An antibody Fv against a YCII-related domain-containing protein

Target sequence: MTTQASAAPSFHVLQYKYVPDILEKRTPFREAHLSKAGEKAAQGRIVLGGALAEPVDSALFVWKNSTTEEIEEFVKADPYILNGLVTDWSIRPYMVMIGQ

Starting antibody: VH: EVQLVESGGGLVQPGGSLRLSCAASGFTFSFYFMSWVRQAPGKGLEWVSVINTGGATYYADSVKGRFTISRHNSKNTLYLQMNSLRAEDTAVYYCARSDIDDPVWGQGTTVTVSS VL: DIVMTQSPSFLSASVGDRVTITCRASQGISTELAWYQQKPGKAPKLLIYAAKHLDSGVPSRFSGSGSGTEFTLTISSLQPEDFATYYCQQFSVSGILTFGQGTKLEIK

Backbone model:
């Protein structure tokens, strides 16, 4: 059985759009959200994650070697999603030209 | 309860060194940017340095090359190594959790640089 | 680098007065601005974050407004415990903090 792929890594971008009052509303859920993203970062699945700022209204997570289905499972379990802080989200394949 | 407690301040001669510590409790330390902010007697607040969650560091021009910020995530501790101290470094030094919507400050530790 | 300029630097007012303190950023910072209150010998205390949101436990006589380059802190009816120095503070995406020079509010 295959033990390690020799193919180039694959990437996806997960994007969230937040509710307008995200900075007020996220406080009770923020530690749990960061913990779940941190678990995926420790596994090498999220390689960059954070909120866009000026203003803080969205988030971007760069995923590595992860299927859309795996990323959707993360989304569905995210405390920010479960508590209505994200108004829209998307997952798209990402053609990484620089920085891998 | 979220707390930050600074220590390590004191009297030191110009050109000397001092290491400040900040003990954090009540939150997951590794999730947050951490900063040092100082206030000279009778003066305003001055940002000194920050360390982010990935370990990248930034410094005010007035301290660059002389001060080093670091963190030990398993000990929940932030540090500031201050070398080549000058009289203008005399201040109360605050440890701060650098957060846009929930910053936290310690009570401060006093550094006095005098002959 | 962003420069934060407060006005006035000094304000004398009476209990019951409405006071307004302004903070101007040298370039747009959207709403990523905080207001702090500091009393002598104490650490700064957060009053307002994200330009307009009151921190937990802050009295409703405090309010913040503004976006972009101009921000205001208003105290609708000044109380004896409100005499302090006030700072605005910008938070950069790199985690760099930029403070205004402060506004000292004293009793008339």
């Amino acid at each position: 059985m295959t033990t390690q792929a020799s193919a180039a890594p694959s990437f996806h971008v997960l994007q969230y759009k937040y509710v307008p009052d995200i900075l007020e509303k996220r406080t009770p859920f923020r530690e749990a959200h960061l913990s779940k993203a941190g678990e995926k970062a420790a596994q090498g699945r999220i390689v960059l994650g954070g909120a866009l700022a000026e203003p803080v209204d969205s988030a971007l997570f760069v995923w590595k070697n992860s299927t859309t289905e795996e990323i959707e499972e993360f989304v569905k379990a995210d405390p920010y999603i479960l508590n209505g802080l994200v108004t829209d989200w998307s997952i798209r394949p990402y053609m990484v030209m620089i920085g891998q | 309860e979220v707390q930050l407690v600074e220590s390590g301040g004191g009297l030191v001669q110009p050109g000397g060194s001092l290491r400040l510590s900040c003990a954090a409790s009540g939150f997951t330390f590794s999730f947050y940017f951490m900063s040092w902010v100082r206030q000279a007697p009778g003066k305003g607040l001055e940002w000194v340095s920050v360390i982010n969650t990935g370990g990248a560091t930034y410094y005010a021009d007035s301290v660059k090359g002389r001060f080093t910020i670091s963190r030990h995530n398993s000990k929940n501790t932030l540090y500031l190594q201050m070398n080549s101290l000058r009289a203008e470094d005399t201040a109360v030094y605050y440890c701060a959790r650098s957060d846009i919507d929930d910053p936290v400050w310690g009570q401060g530790t006093t550094v006095t640089v005098s002959s | 680098d962003i420069v934060m300029t407060q006005s006035p630097s000094f304000l004398s007012a009476s209990v019951g007065d409405r006071v307004t303190i302004t903070c101007r950023a040298s370039q747009g910072i959207s709403t990523e601005l905080a207001w702090y209150q500091q009393k002598p010998g104490k650490a700064p205390k957060l009053l307002i974050y994200a330009a307009k949101h009151l921190d937990s436990g802050v009295p409703s006589r405090f309010s913040g407004s503004g976006s972009g380059t101009e921000f205001t802190l208003t105290i609708s009816s000044l109380q004896p415990e409100d005499f302090a120095t006030y700072y605005c503070q910008q938070f950069s995406v790199s985690g760099i903090l930029t403070f205004g020079q402060g506004t000292k509010l004293e009793i008339k």

The site has two parts. Target Asp21 leads into a helical stretch where hydrophobic Leu23 and Leu34 lie among basic Arg26 and Arg30 and acidic Glu24 and Glu31. The heavy chain meets this stretch, while the light chain meets the target loop from Ala53 to Val56, which carries Glu54. Numbering is sequential along each chain, not by antibody convention. All structures and binding outcomes here are computed predictions, not assay results.

Trial 1 combines heavy-chain Thr28Val + Phe31Ser + Ile100Glu. In CDR-H1, the threonine hydrogen-bonds to target Glu31 and the phenylalanine covers Glu31, Leu34 and Ser35; the CDR-H3 isoleucine meets target Leu23. If the binder takes these on, engagement will likely be severely impaired. No reliable pose emerges, plausibly because two hydrophobic contacts and a hydrogen bond are sacrificed together.

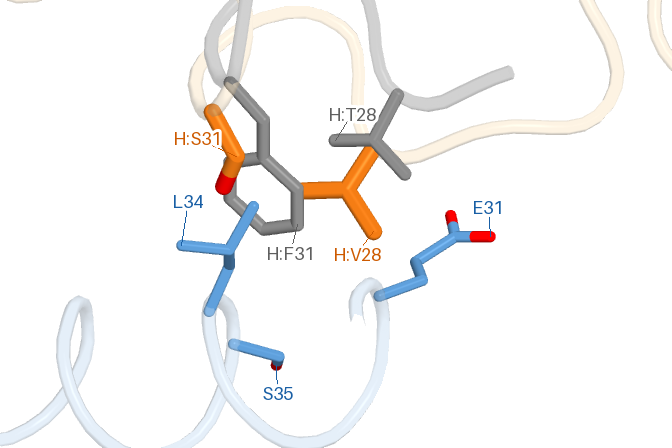
Heavy-chain Phe31Ser + Thr28Val near target Glu31, Leu34 and Ser35, with old side chains gray, new ones orange and target residues blue. Each close-up shows one of several predicted models, with close polar atoms joined by dashes; the text follows the consensus of the predictions, so the two can differ.

Trial 2 pairs heavy-chain Asp101Glu + light-chain Ser30Arg. The CDR-H3 aspartate touches target Leu23 and forms salt bridges with Arg26 and Arg30; the CDR-L1 serine rests on target Glu54. Consider the pair much worse for predicted binding. The complex is too uncertain to show which replacement is responsible.

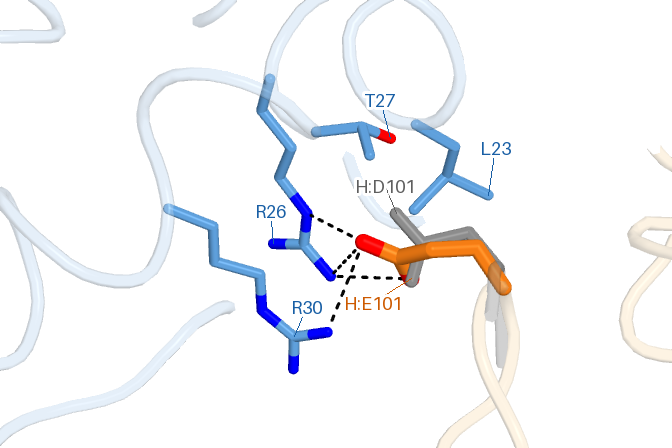
Heavy-chain Asp101Glu near target Leu23, Arg26 and Arg30.

Trial 3 makes light-chain His53Tyr in CDR-L2, where histidine only grazes target Glu24. This renders the binder more potent in prediction and becomes the running best. Tyrosine lies against both target Asp21 and Glu24, so its longer reach probably closes a gap.

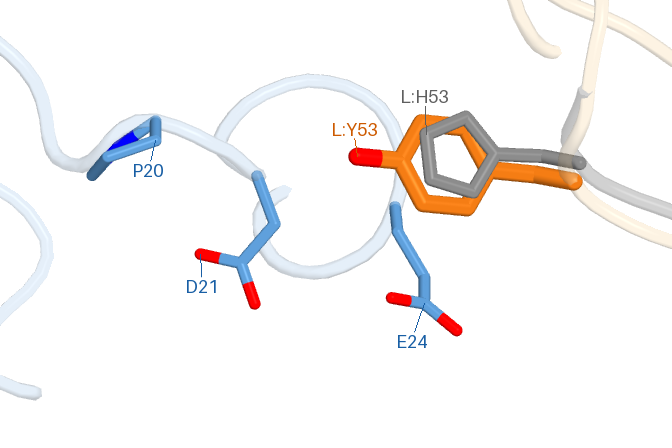
Light-chain His53Tyr near target Pro20, Asp21 and Glu24.

Trial 4 makes heavy-chain Asp101Met, at the aspartate bridging target Arg26 and Arg30. If the binder adopts it, engagement will likely fall sharply. No dependable pose forms, presumably because neutral methionine cannot pair with the arginines.

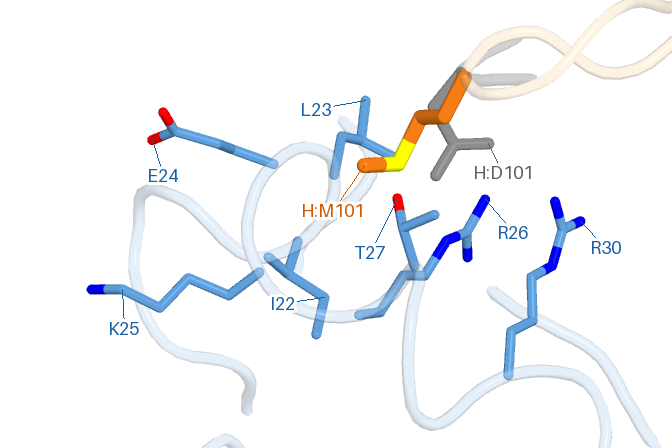
Heavy-chain Asp101Met laid onto the earlier design's pose, near target Leu23, Arg26 and Arg30.

Trial 5 joins heavy-chain Asp102Ser + light-chain Ser30Tyr. The CDR-H3 aspartate skims target Thr27, and the serine contacts target Glu54. The pair tends to improve predicted binding and is carried forward. The new serine hydrogen-bonds to target Arg30, while the tyrosine spans target Glu54 and Pro55. Rings stack well on proline, though either replacement could account for the gain.

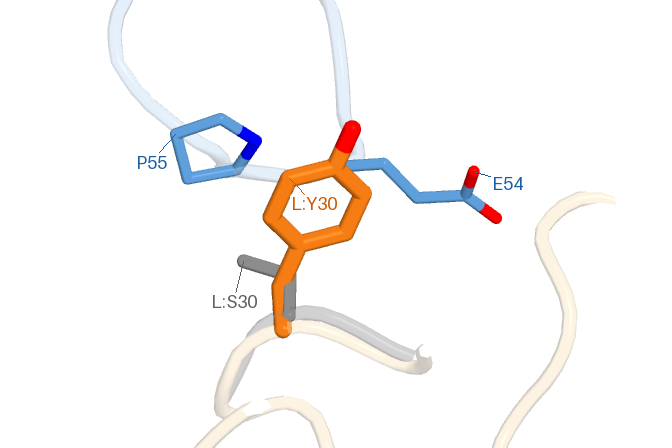
Light-chain Ser30Tyr near target Glu54 and Pro55.

Trial 6 combines heavy-chain Thr28Tyr + Phe31Leu + Ala56Gly with light-chain Glu32Tyr. The threonine bonds to target Glu31, the phenylalanine covers target Leu34 and Ser35, and the CDR-H2 alanine has no stable contact. The CDR-L1 glutamate bonds to the backbone of target Glu54, close to that residue's negative charge. The set renders modelled binding stronger and joins the running best.

Heavy-chain Tyr28 holds target Glu31 through a backbone hydrogen bond and lies on Ser35 and Gly38. The leucine keeps target Leu34, and the glycine stays out of contact. Light-chain Tyr32 bonds to the backbone of target Glu54 and Val56, and light-chain Tyr53 gains a bond to target Asp21. Reduced repulsion and broader packing may both contribute.

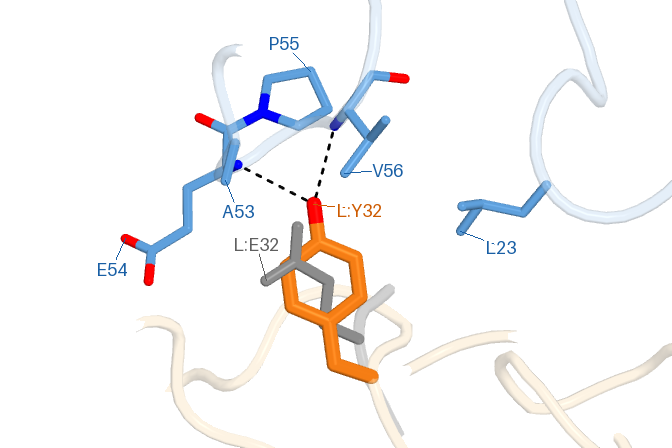
Light-chain Glu32Tyr near target Leu23 and the Ala53 to Val56 loop.

Trial 7 makes heavy-chain Gly54Leu + Ser102Thr with light-chain Val93Leu. The CDR-H2 glycine has no lasting contact, the serine bonds to target Arg30, and the CDR-L3 valine brushes target Ala53 and Glu54. With these, engagement will likely be enhanced, and all three are kept. Light-chain Leu93 settles on target Ala53, while neither heavy-chain replacement makes steady contact. That packing may outweigh losing the serine's bond and the one from light-chain Tyr32 to target Val56, but the contacts give no clear explanation.

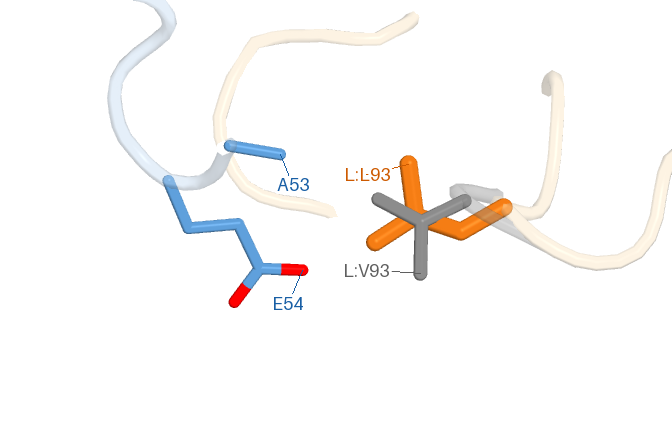
Light-chain Val93Leu near target Ala53 and Glu54.

Trial 8 turns to the CDR-H3 salt bridge between heavy-chain Asp99 and target Arg30. Consider Asp99Asn, which tends to worsen predicted binding. Asparagine is nearly the same size yet hardly meets the arginine, suggesting that charge holds this contact.

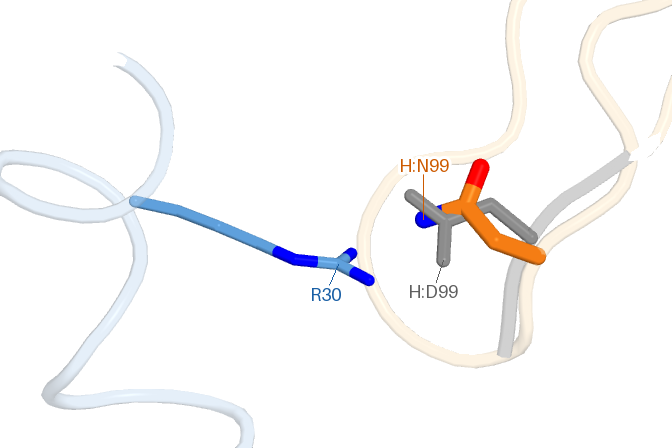
Heavy-chain Asp99Asn near target Arg30.

Trial 9 changes the same partner of target Arg30 with heavy-chain Asp99Gln. This renders the binder far less potent than the running best in prediction. Glutamine hydrogen-bonds to the arginine, and light-chain Lys52 gains a salt bridge to target Asp21, but apparently neither makes up for the original ion pair.

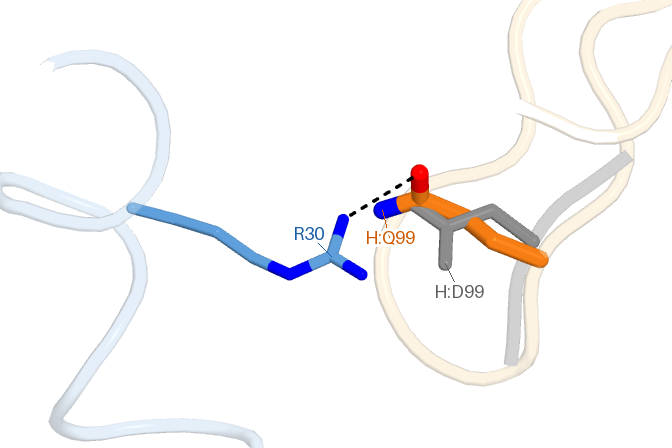
Heavy-chain Asp99Gln near target Arg30.

Trial 10 makes heavy-chain Phe27Leu + Tyr32Lys in CDR-H1. The phenylalanine grazes target Glu31; the tyrosine bonds to it and lies against it and target Leu34. If the binder takes both, engagement will likely be greatly impaired. The leucine stays peripheral, while the lysine and heavy-chain Arg97 form salt bridges to target Glu31. These seem a poor exchange for two aromatic rings.

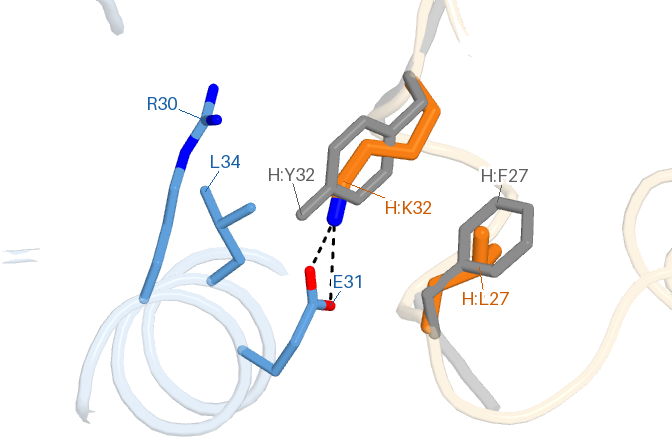
Heavy-chain Tyr32Lys + Phe27Leu near target Arg30, Glu31 and Leu34.

Trial 11 combines heavy-chain Phe27Tyr + Tyr28Leu with light-chain Tyr53Ile + Leu93Phe. The heavy-chain pair sits by target Glu31, with Tyr28 also covering target Ser35 and Gly38. The light-chain tyrosine holds target Asp21 and Glu24, and the leucine meets target Ala53. The set tends to worsen computed binding greatly. Target loop contacts grow, but those with target Gly38 and Asp21 vanish and packing thins elsewhere on the helical stretch, which probably costs more.

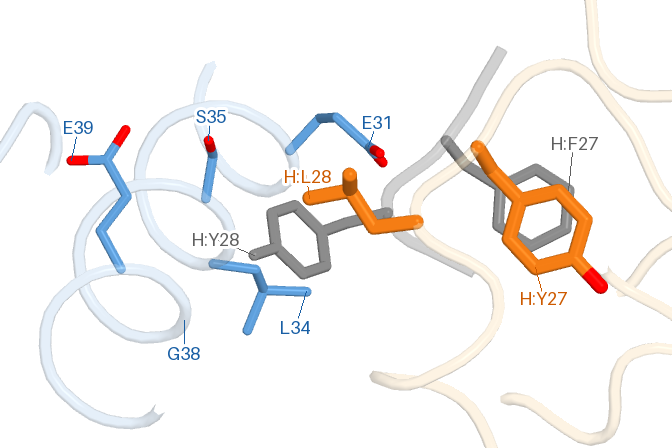
Heavy-chain Tyr28Leu + Phe27Tyr near target Glu31, Ser35 and Gly38.

Trial 12 makes heavy-chain Tyr28Phe + Arg97Trp. The tyrosine contacts target Glu31, Ser35 and Gly38, while the CDR-H3 arginine just reaches target Glu31. The pair renders predicted binding weaker. Contacts are essentially unchanged and do not explain why.

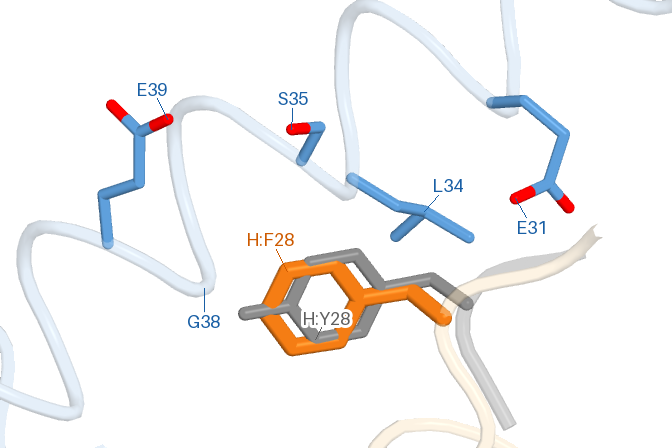
Heavy-chain Tyr28Phe near target Glu31, Ser35 and Gly38.

Trial 13 makes light-chain Tyr30His + Tyr32Trp + Tyr49Arg + Ala50Val. In order, the old residues cover target Glu54 and Pro55, bond to the Glu54 backbone, reach target Glu24 from the framework, and brush target Leu23 from CDR-L2. With all four, engagement will likely drop steeply. Histidine bonds to target Glu54, tryptophan shifts to Ala53 and Val56, arginine bonds to Thr27 and the Leu23 backbone, and valine meets Leu23. However, heavy-chain Ile100 and Asp101 lose target Leu23, suggesting that the new contacts disturb CDR-H3.

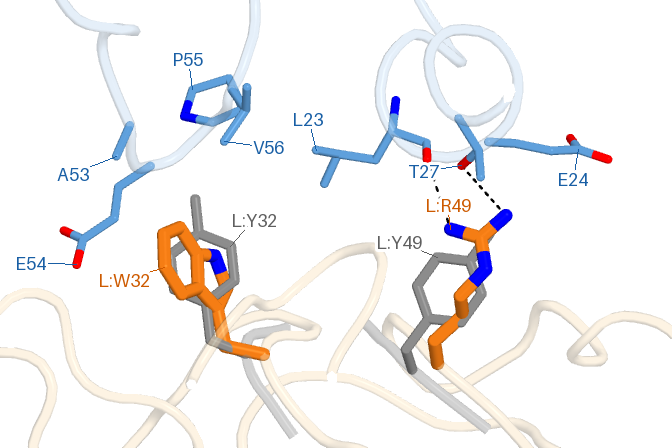
Light-chain Tyr32Trp + Tyr49Arg near target Leu23, Thr27, Ala53 and Val56.

Trial 14 concerns a phenylalanine skimming target Glu31 and a tyrosine covering target Glu54 and Pro55. Consider heavy-chain Phe27Tyr + light-chain Tyr30Pro, which tends to worsen modelled binding. The new tyrosine remains marginal, and the proline keeps only target Glu54. Losing target Pro55 may matter, despite added loop contacts from light-chain Tyr32 and Leu93.

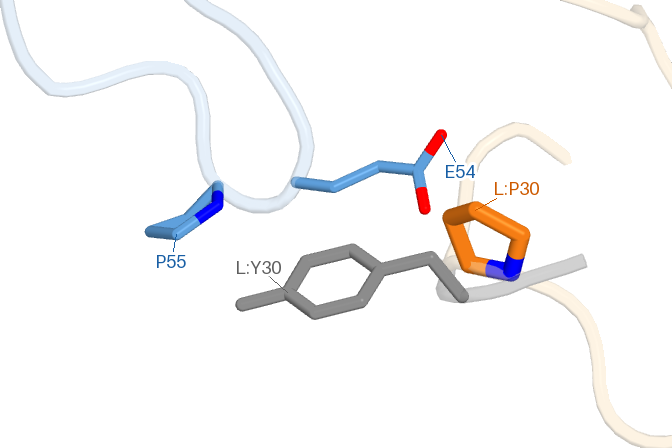
Light-chain Tyr30Pro near target Glu54 and Pro55.

Trial 15 pairs heavy-chain Asp101Ser + light-chain Tyr32Phe, changing the partner of target Arg26 and Arg30 and a hydrogen-bond partner of the target Glu54 backbone. This renders predicted binding far weaker. Serine manages only a hydrogen bond to target Arg26, and phenylalanine, lacking the hydroxyl, moves to target Ala53 and Val56. Both polar losses may contribute.

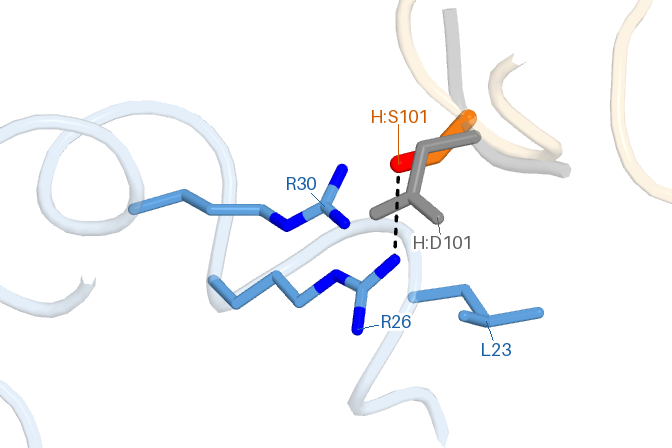
Heavy-chain Asp101Ser near target Leu23, Arg26 and Arg30.

Trial 16 makes light-chain Tyr32Asp + Tyr53Lys. The first ring contacts target Glu54, the second target Asp21 and Glu24. If the binder takes these on, engagement will likely be badly impaired. No trustworthy pose results. Aspartate may be repelled by target Glu54, and lysine, though suitably charged, offers no flat packing face.

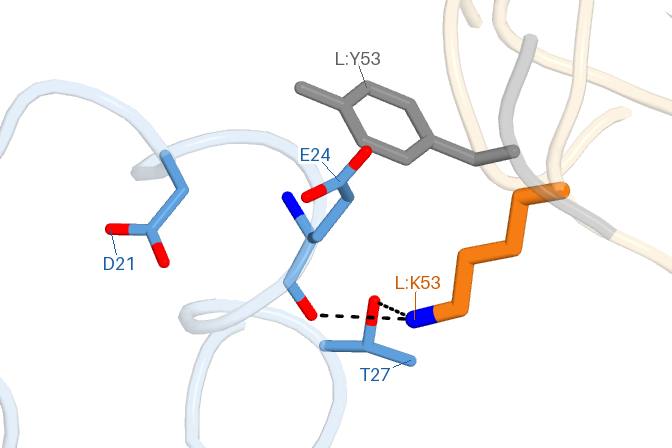
Light-chain Tyr53Lys near target Asp21, Glu24 and Thr27.

Trial 17 combines heavy-chain Asp101Tyr with light-chain Tyr30Phe + Tyr32Asn + Tyr49Arg. The aspartate bridges target Arg26 and Arg30, and the tyrosines between them cover target Glu54, Pro55 and Glu24. The set tends to weaken predicted binding severely. The new tyrosine rests on target Leu23 and Glu24 without salt bridges. Phenylalanine keeps only target Glu54, asparagine scarcely reaches it, and arginine finds no stable partner, so the damage is probably shared.

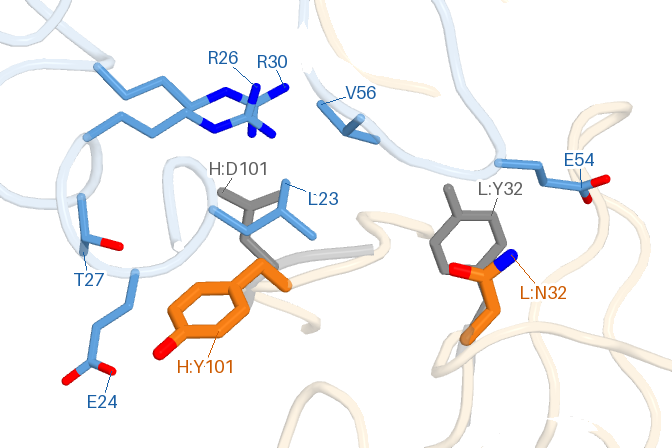
Heavy-chain Asp101Tyr + light-chain Tyr32Asn near target Leu23, Arg26, Arg30 and Glu54.

Trial 18 pairs heavy-chain Tyr28Leu + light-chain Tyr30Lys. One ring covers target Ser35 and Gly38, the other target Glu54 and Pro55. The pair renders expected binding much weaker. Leucine trades target Gly38 for Leu34, and lysine touches target Glu54 without a salt bridge. Other contacts with target Asp21, Leu23 and Glu24 also lapse, suggesting that one or both rings help seat the Fv.

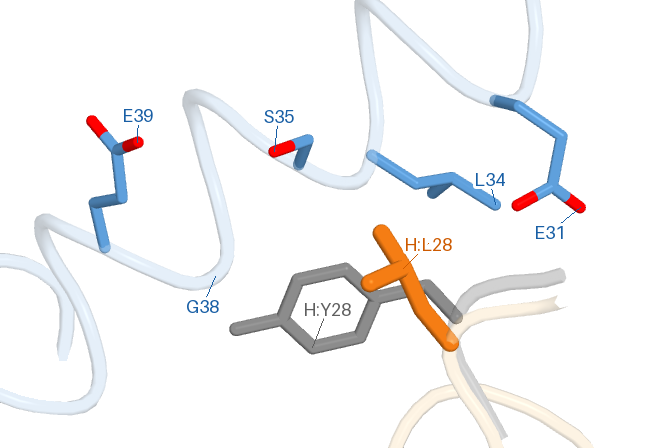
Heavy-chain Tyr28Leu near target Leu34, Ser35 and Gly38.

The overall best is the design from trial 7, predicted to bind far better than the start, with a confidently modelled interface. It carries heavy-chain Thr28Tyr + Phe31Leu + Gly54Leu + Ala56Gly + Asp102Thr and light-chain Ser30Tyr + Glu32Tyr + His53Tyr + Val93Leu.

Its sequence: VH: EVQLVESGGGLVQPGGSLRLSCAASGFYFSLYFMSWVRQAPGKGLEWVSVINTLGGTYYADSVKGRFTISRHNSKNTLYLQMNSLRAEDTAVYYCARSDIDTPVWGQGTTVTVSS VL: DIVMTQSPSFLSASVGDRVTITCRASQGIYTYLAWYQQKPGKAPKLLIYAAKYLDSGVPSRFSGSGSGTEFTLTISSLQPEDFATYYCQQFSLSGILTFGQGTKLEIK

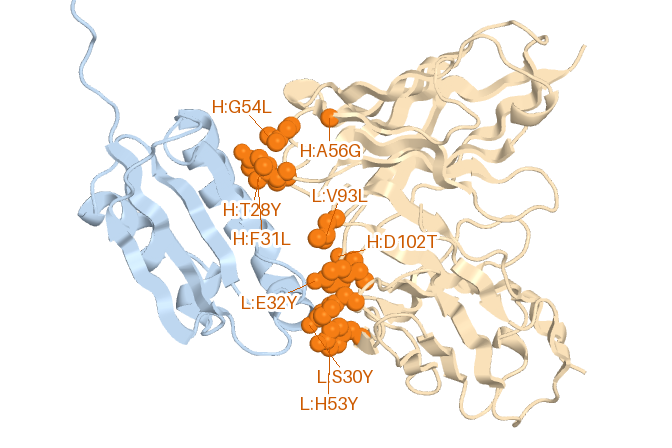
The whole final complex, with the target pale blue, the binder pale orange and side chains that differ from the start as orange spheres.

The predictions favor an acidic centre flanked by aromatic rings. Heavy-chain Asp99 pairs with target Arg30, and heavy-chain Asp101 with target Arg26 and Arg30; every neutral replacement tried alone at either position weakens predicted binding. Aliphatic side chains suit the hydrophobic spots: heavy-chain Ile100 on target Leu23, heavy-chain Leu31 on target Leu34, and light-chain Leu93 on target Ala53.

Around the target's acids, the predictions favor tyrosine, which can both pack and hydrogen-bond. It serves at heavy-chain 28 and 32 along the Glu31 helix, light-chain 30 and 32 on the Glu54 loop, and light-chain 49 and 53 by target Glu24 and Asp21. Only light-chain Tyr53 is isolated as a gain; the rest are inferred from combined replacements. The predictions argue against neutralizing the central aspartates, placing an acid beside target Glu54, or exchanging these rings for aliphatic or basic side chains, even where the charges look complementary.